Scientist: How does a nanobody grip a helical surface crowded with acidic side chains, with basic and aromatic ones scattered among them? That is the problem at this site on an anti-sigma factor from Pseudomonadota.

The target sequence, possibly a single domain: MSKNAIALEVSQDEALVLFEWLAELDSNNSGPADGSAEQKVLWKLEGQLERLLVEPLESDYQQLVEEARRNVLATS

The starting nanobody: QVQLQESGGGLVQPGGSLRLSCAASGSTSGIRIMGWYRQAPGKQREQVATITRSGEEDYADSVKGRFTISRDNAKNTVYLQMNSLKPEDTAVYYCNAVTYIPGGGGTGSWGQGTQVTVSS

A model of the two together, with the target as the first chain:
Amino acid sequence: MSKNAIALEVSQDEALVLFEWLAELDSNNSGPADGSAEQKVLWKLEGQLERLLVEPLESDYQQLVEEARRNVLATS
Amino acid sequence: QVQLQESGGGLVQPGGSLRLSCAASGSTSGIRIMGWYRQAPGKQREQVATITRSGEEDYADSVKGRFTISRDNAKNTVYLQMNSLKPEDTAVYYCNAVTYIPGGGGTGSWGQGTQVTVSS
């Protein structure tokens, strides 16, 4: 593995909000251009979230996202 | 709405190799994670390897260093190269694809499975 990797830290709630937003960008074709460096980077982040998060596979996913959004907004 | 077709299974001697393929068809634009799972008789289905569309790989400890997953996004096909096969690798291998929909989360699709038998 590359020694140049940078680790970023977000809360569980922040990760869930980000994951849902990335799914919306993909669904709406609002993300970076096909083949762009930005798309490649976003797909890498998306993939990491897909491996780390269990909520997207749960039946109450929509409620969990809504709760996560509220929690993120409540942080001072 | 995603259909998965596995191929490449068979009978092989210990120490041998097999390459599995799984082609996806249907509504493939939403596929994010593809992977391989296996189930031996009387056991629970277990993850073998998964790969994201960016190429990030994950492996079960029992297969690390011996199996390699790869993916061709243009063909919507995932591959599993299995080297140094052992009798304990004997199982039905299933292809899996997970599609994510905004607000709806992830939905998995499964293939019919392909038998891999490793016997001396």

Colleague: In the starting model, binder R32 in CDR1 forms salt bridges with target D26, E46 and E50. Binder R53 in CDR2 also pairs with D26 and E46, while CDR3 lies across target F19, A23 and P56. Numbering is sequential along each chain, with no antibody scheme. All structures and effects on binding here are a model's estimates, not measurements.

Scientist: Is the E56→I/I101→L variant predicted to strengthen or weaken binding?

Colleague: It is predicted to strengthen it, and becomes the parent sequence for the next round. In CDR2, binder E56 pairs with target R51 and hydrogen-bonds to the backbone of Q48, whereas isoleucine rests against G47 and R51. In CDR3, binder L101 grazes target E20 and A23, where I101 has no lasting contact. Nonpolar packing may repay the lost polar bonds, but either mutation could be responsible.

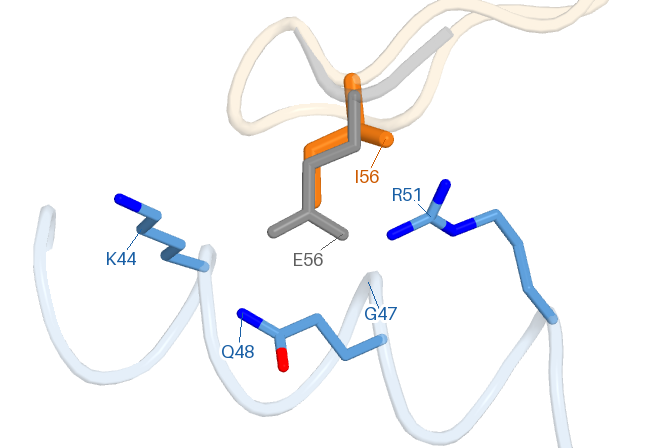
E56→I beside target K44, G47, Q48 and R51, with the old side chain gray, the new one orange and target residues blue. Throughout, dashed lines are the polar contacts of just the one model drawn; the discussion ignores those that don't recur across predictions.

Scientist: Does G104→I leave binding unchanged?

Colleague: No, predicted binding goes up, and the mutation stays. This CDR3 glycine only brushes target Y61, and isoleucine brushes both P56 and Y61. It may cover some nonpolar surface or stiffen the loop, though such faint contacts explain little.

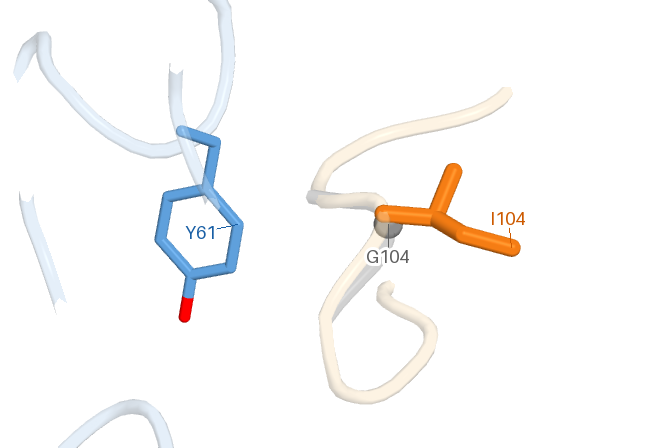
G104→I near target Y61.

Scientist: Can you tell me how binding shifts, if at all, with I33→F?

Colleague: It shifts downward in the prediction, so the parent sequence keeps I33. That CDR1 isoleucine sits against target E50, which phenylalanine hardly touches. The rigid ring probably fits this space less well.

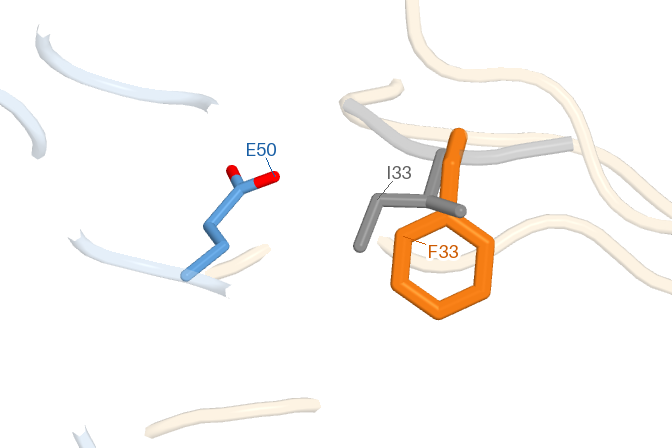
I33→F near target E50.

Scientist: Does T52→F/Y100→F reduce binding?

Colleague: Yes, it is predicted to reduce it, and both are dropped. In CDR2, binder T52 skims target E50, while F52 presses on E50 and R51. In CDR3, F100 retains the tyrosine's packing with target F19, E50 and P56 and adds L57. Binder D58 gains a salt bridge to target R51, but binder R32 stops packing against E50. The added contacts may come at the expense of a more useful one.

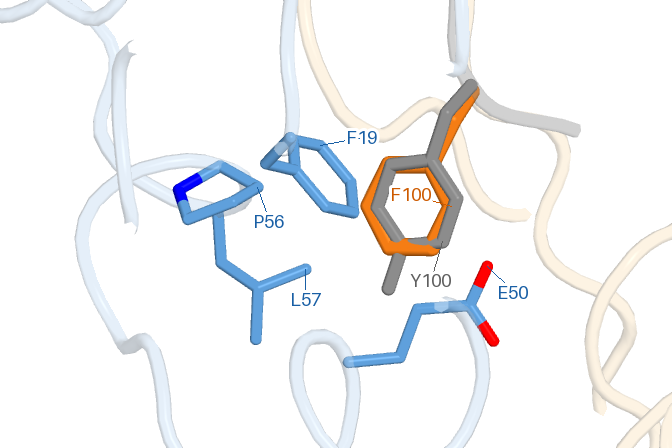
Y100→F among target F19, E50, P56 and L57.

Scientist: Does G30→S/E57→A/G106→A hurt binding?

Colleague: No, it is predicted to help, and all three carry forward. In CDR1, serine 30 turns a glancing contact with target D26 into packing. CDR2 position 57 has no stable contact either way, though shedding a negative charge may suit this acidic target. In CDR3, A106 preserves the glycine's backbone hydrogen bond to the backbone of target P56. Their contributions cannot be separated.

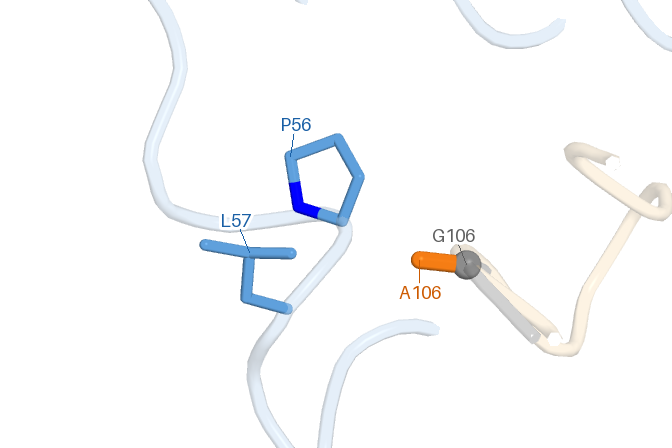
G106→A beside target P56 and L57.

Scientist: In which direction does T52→D/G103→R shift affinity?

Colleague: Upward; computed affinity rises, giving a new parent sequence. Binder D52 forms a salt bridge with target R51, where threonine only skims E50. In CDR3, R103 keeps the backbone hydrogen bond to target E20 and adds packing against Q62. Target R51 also gains a salt bridge from binder D58, plus packing and a backbone hydrogen bond from binder I56. An acid plausibly works here because it has a basic partner.

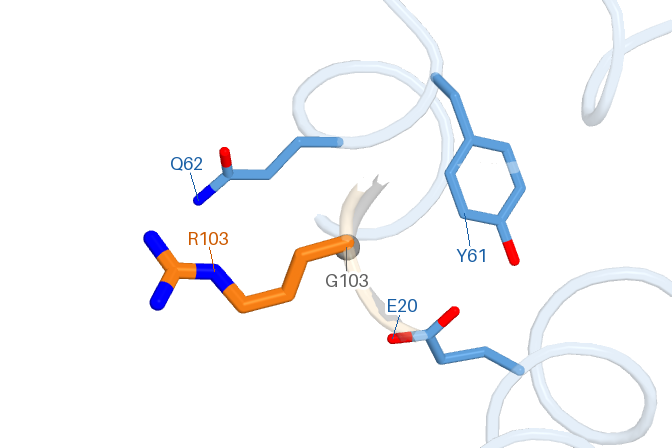
G103→R with target E20, Y61 and Q62.

Scientist: Is S54→L/G105→S expected to strengthen or weaken binding?

Colleague: It is expected to weaken it greatly, so neither stays. In the parent sequence, CDR2's S54 lies against target W43, and CDR3's G105 grazes target P56 and Y61. The variant cannot be placed reliably, so its contacts are unknown. Leucine may crowd the tryptophan, or the loop may need glycine's flexibility.

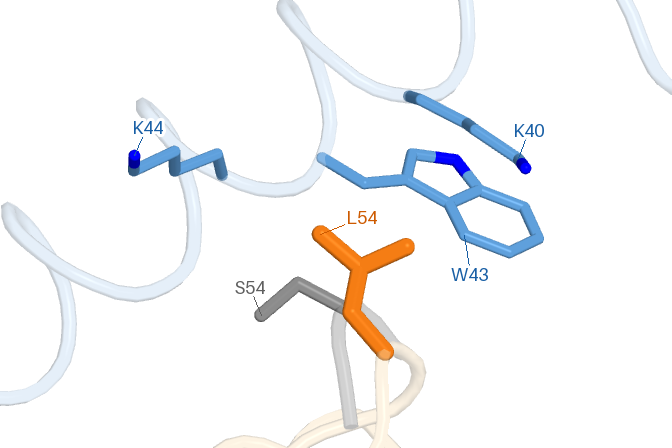
S54→L near target K40, W43 and K44.

Scientist: Does V98→T leave binding unchanged?

Colleague: Yes, predicted binding is about the same, and the parent sequence keeps valine. Neither residue at this CDR3 position holds a contact with the target, and their similar shapes may make the swap easy to tolerate.

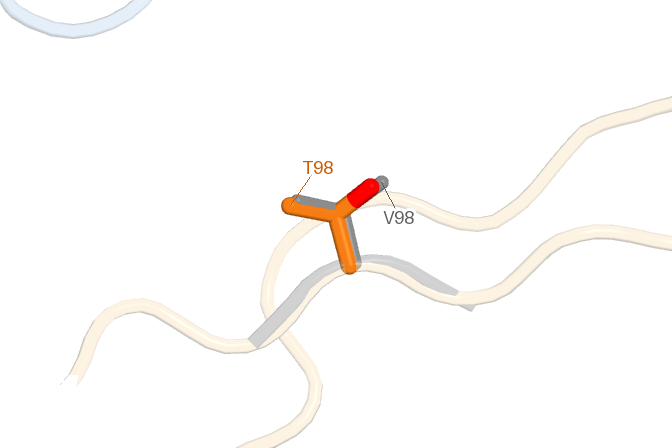
V98→T, with no target residue close enough to draw.

Scientist: How does binding shift, if at all, with S29→R/R53→F?

Colleague: It shifts sharply downward in the prediction, and the pair is discarded. Binder S29 in CDR1 has no settled contact, but binder R53 bridges to target D26 and E46 and leans on W43. The variant has no trustworthy pose. Phenylalanine cannot replace those salt bridges, a plausible cause, though R29 may contribute.

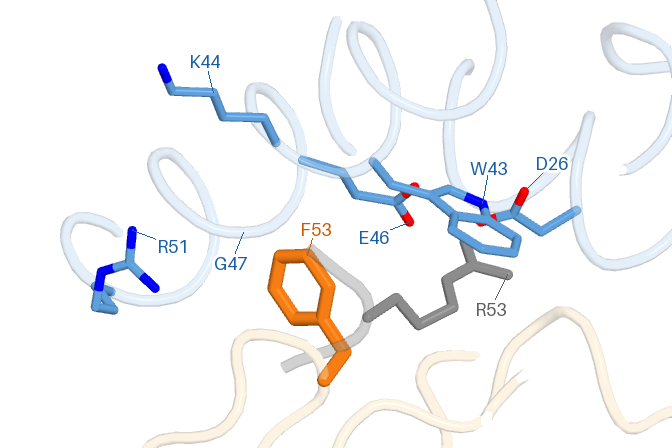
R53→F among target D26, W43, K44, E46, G47 and R51.

Scientist: Does T99→S/T107→V reduce binding?

Colleague: No, it increases predicted binding, and both join the parent sequence. Neither CDR3 position steadily touches the target, before or after. Elsewhere, binder S29 gains a hydrogen bond to the backbone of target D26. The loops may settle differently, but direct contacts do not explain the gain.

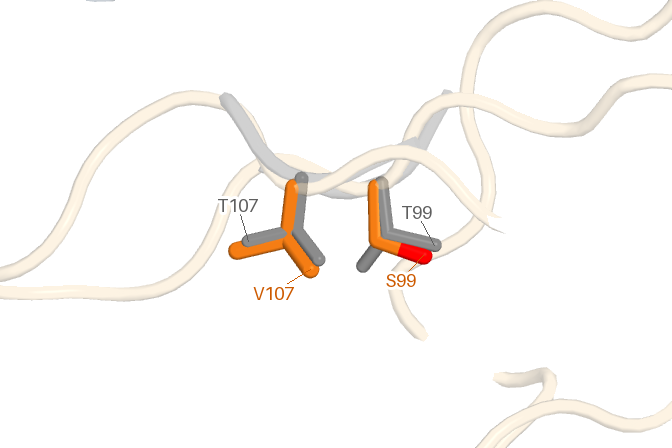
T99→S/T107→V, with no target residue close enough to draw.

Scientist: Does R53→T/L101→W hurt binding?

Colleague: Yes, it is predicted to hurt badly, and the parent sequence stands. No dependable bound arrangement emerges. Threonine lacks the charge and reach that binder R53 brings to target D26, E46 and W43. Tryptophan also adds bulk where binder L101 lightly meets target A23 and Y61, so the blame may be shared.

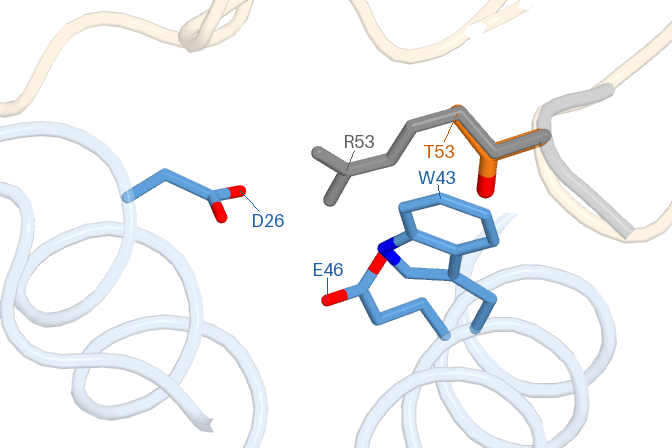
R53→T laid onto the parent sequence's pose, with target D26, W43 and E46.

Scientist: Predict the direction in which L101→R shifts affinity.

Colleague: Downward; affinity is expected to drop, so leucine stays. Both side chains only graze target A23 and Y61, leaving the loss unexplained by contacts. Evidently an acidic target does not reward positive charge everywhere.

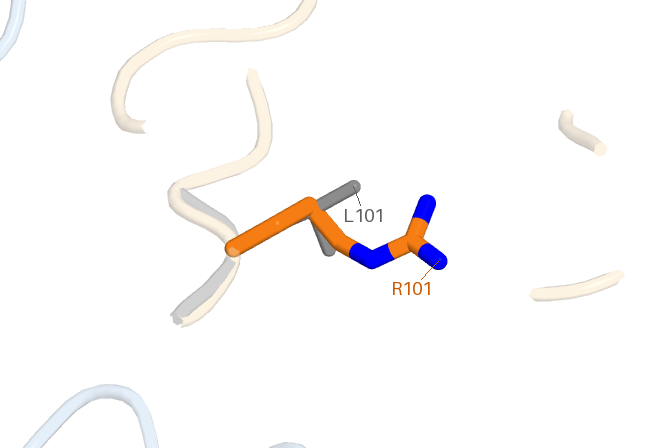
L101→R, with no target residue close enough to draw.

Scientist: Is S30→G/D52→P predicted to strengthen or weaken binding?

Colleague: It is predicted to weaken it, and neither is kept. Binder G30 loses serine's light touch on target D26 and S27, and binder S29 loses its hydrogen bond to D26. Binder P52 merely brushes target E50, removing aspartate's repulsion with it but also the salt bridge to target R51. Losses in either loop could outweigh that relief.

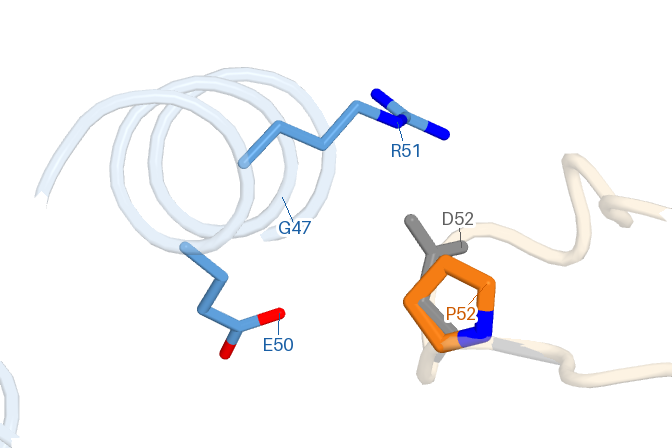
D52→P near target G47, E50 and R51.

Scientist: Does S29→E/Y100→N leave binding unchanged?

Colleague: No, modelled binding falls steeply, and the pair is set aside. Binder E29 gives up serine's hydrogen bond and puts an acid near target D26. Binder N100 still meets target F19 and hydrogen-bonds to E50, but loses the ring's packing against E50 and P56. Binder D52 no longer sits close to target E50, which apparently cannot compensate. Either mutation could drive the loss.

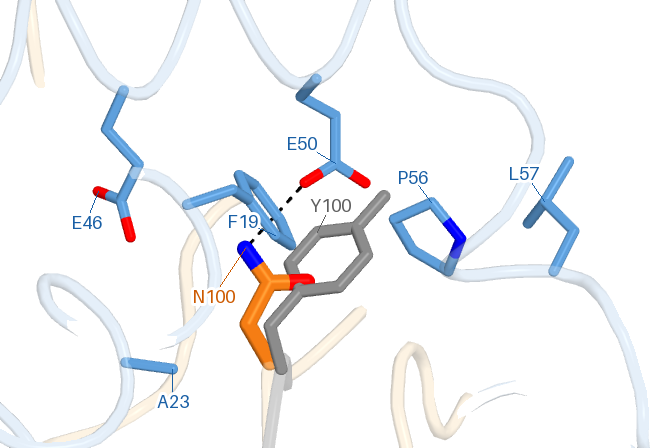
Y100→N among target F19, A23, E46, E50, P56 and L57.

Scientist: Can you tell me how binding shifts with D52→T/R103→V?

Colleague: It is predicted to shift downward, so the parent sequence is retained. Binder T52 has no persistent contact, losing both the repulsion from target E50 and the bridge to R51. Binder V103 keeps the backbone bond to target E20 and the packing on Q62. That suggests the lost bridge matters, although arginine's charge disappears too.

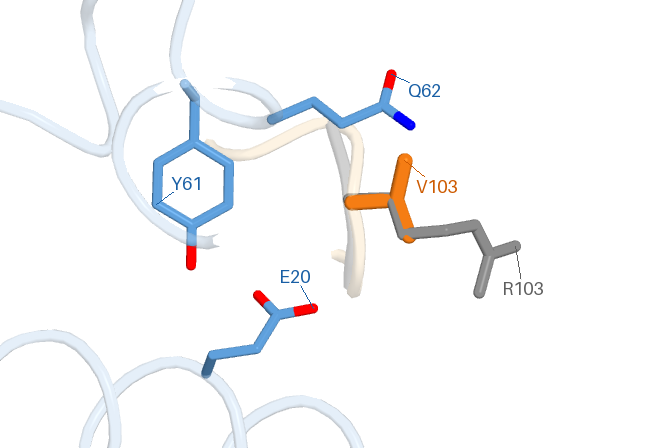
R103→V with target E20, Y61 and Q62.

Scientist: Does R53→S/P102→D reduce binding?

Colleague: Yes, predicted binding drops greatly, with no credible pose, and neither is adopted. Serine cannot reproduce binder R53's salt bridges to target D26 and E46. In CDR3, P102 nestles against target A23, E24 and S27, where aspartate might be repelled by E24 and loosen the loop.

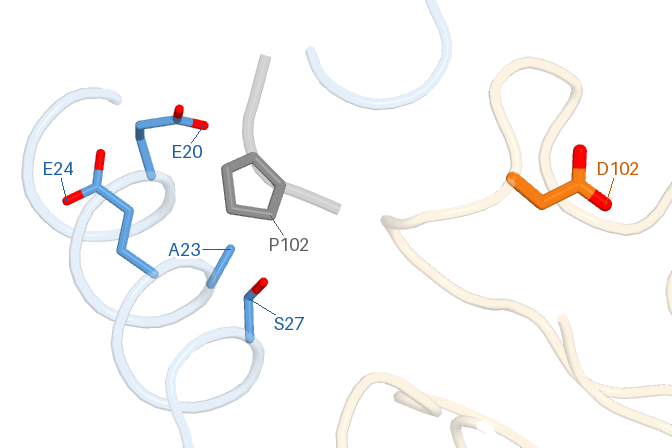
P102→D laid onto the parent sequence's pose, with target E20, A23, E24 and S27.

Scientist: Which design comes out best overall?

Colleague: The one carrying G30→S/T52→D/E56→I/E57→A/T99→S/I101→L/G103→R/G104→I/G106→A/T107→V. It is predicted to bind far better than the start, with a confidently modelled interface.

Its sequence: QVQLQESGGGLVQPGGSLRLSCAASGSTSSIRIMGWYRQAPGKQREQVATIDRSGIADYADSVKGRFTISRDNAKNTVYLQMNSLKPEDTAVYYCNAVSYLPRIGAVGSWGQGTQVTVSS

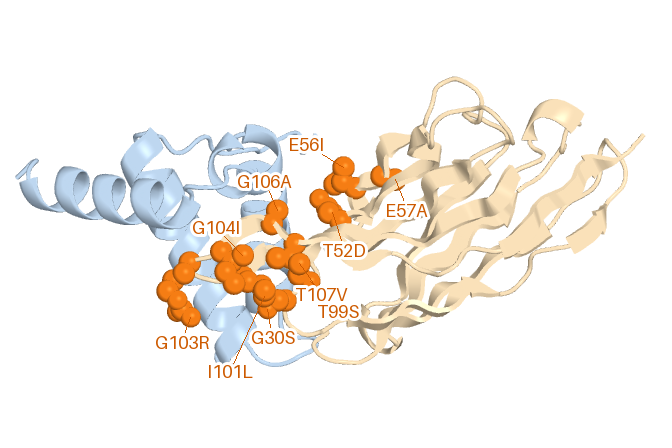
The final complex, with the target pale blue, the binder pale orange and side chains that differ from the start as orange spheres.

Scientist: So what does this target want from a binder?

Colleague: The predictions favor arginines at binder positions 32 and 53, facing the target's acidic cluster around D26 and E46. Every variant lacking R53 fares far worse, although each carries another mutation. They also favor aspartate at binder 52 to pair with target R51, despite nearby E50.

For packing, the favored design has an aromatic ring at binder 100 against target F19, E50 and P56, and proline at 102 against target A23, E24 and S27. The binder's small S54 and framework N73 meet target W43. Hydrogen bonds tie binder S29 to target D26, and the backbones of binder 103 and 106 to target E20 and P56. Isoleucine beats glycine at binder 104, the only gain traced to a single mutation.

On the binder, the predictions argue against phenylalanine at 33 and arginine at 101. Less certainly, because those mutations come paired, they disfavor bulk at 52 or 54, acids at 29 or 102, and a small polar residue at 100. Charge seems most useful where an opposite charge is within reach.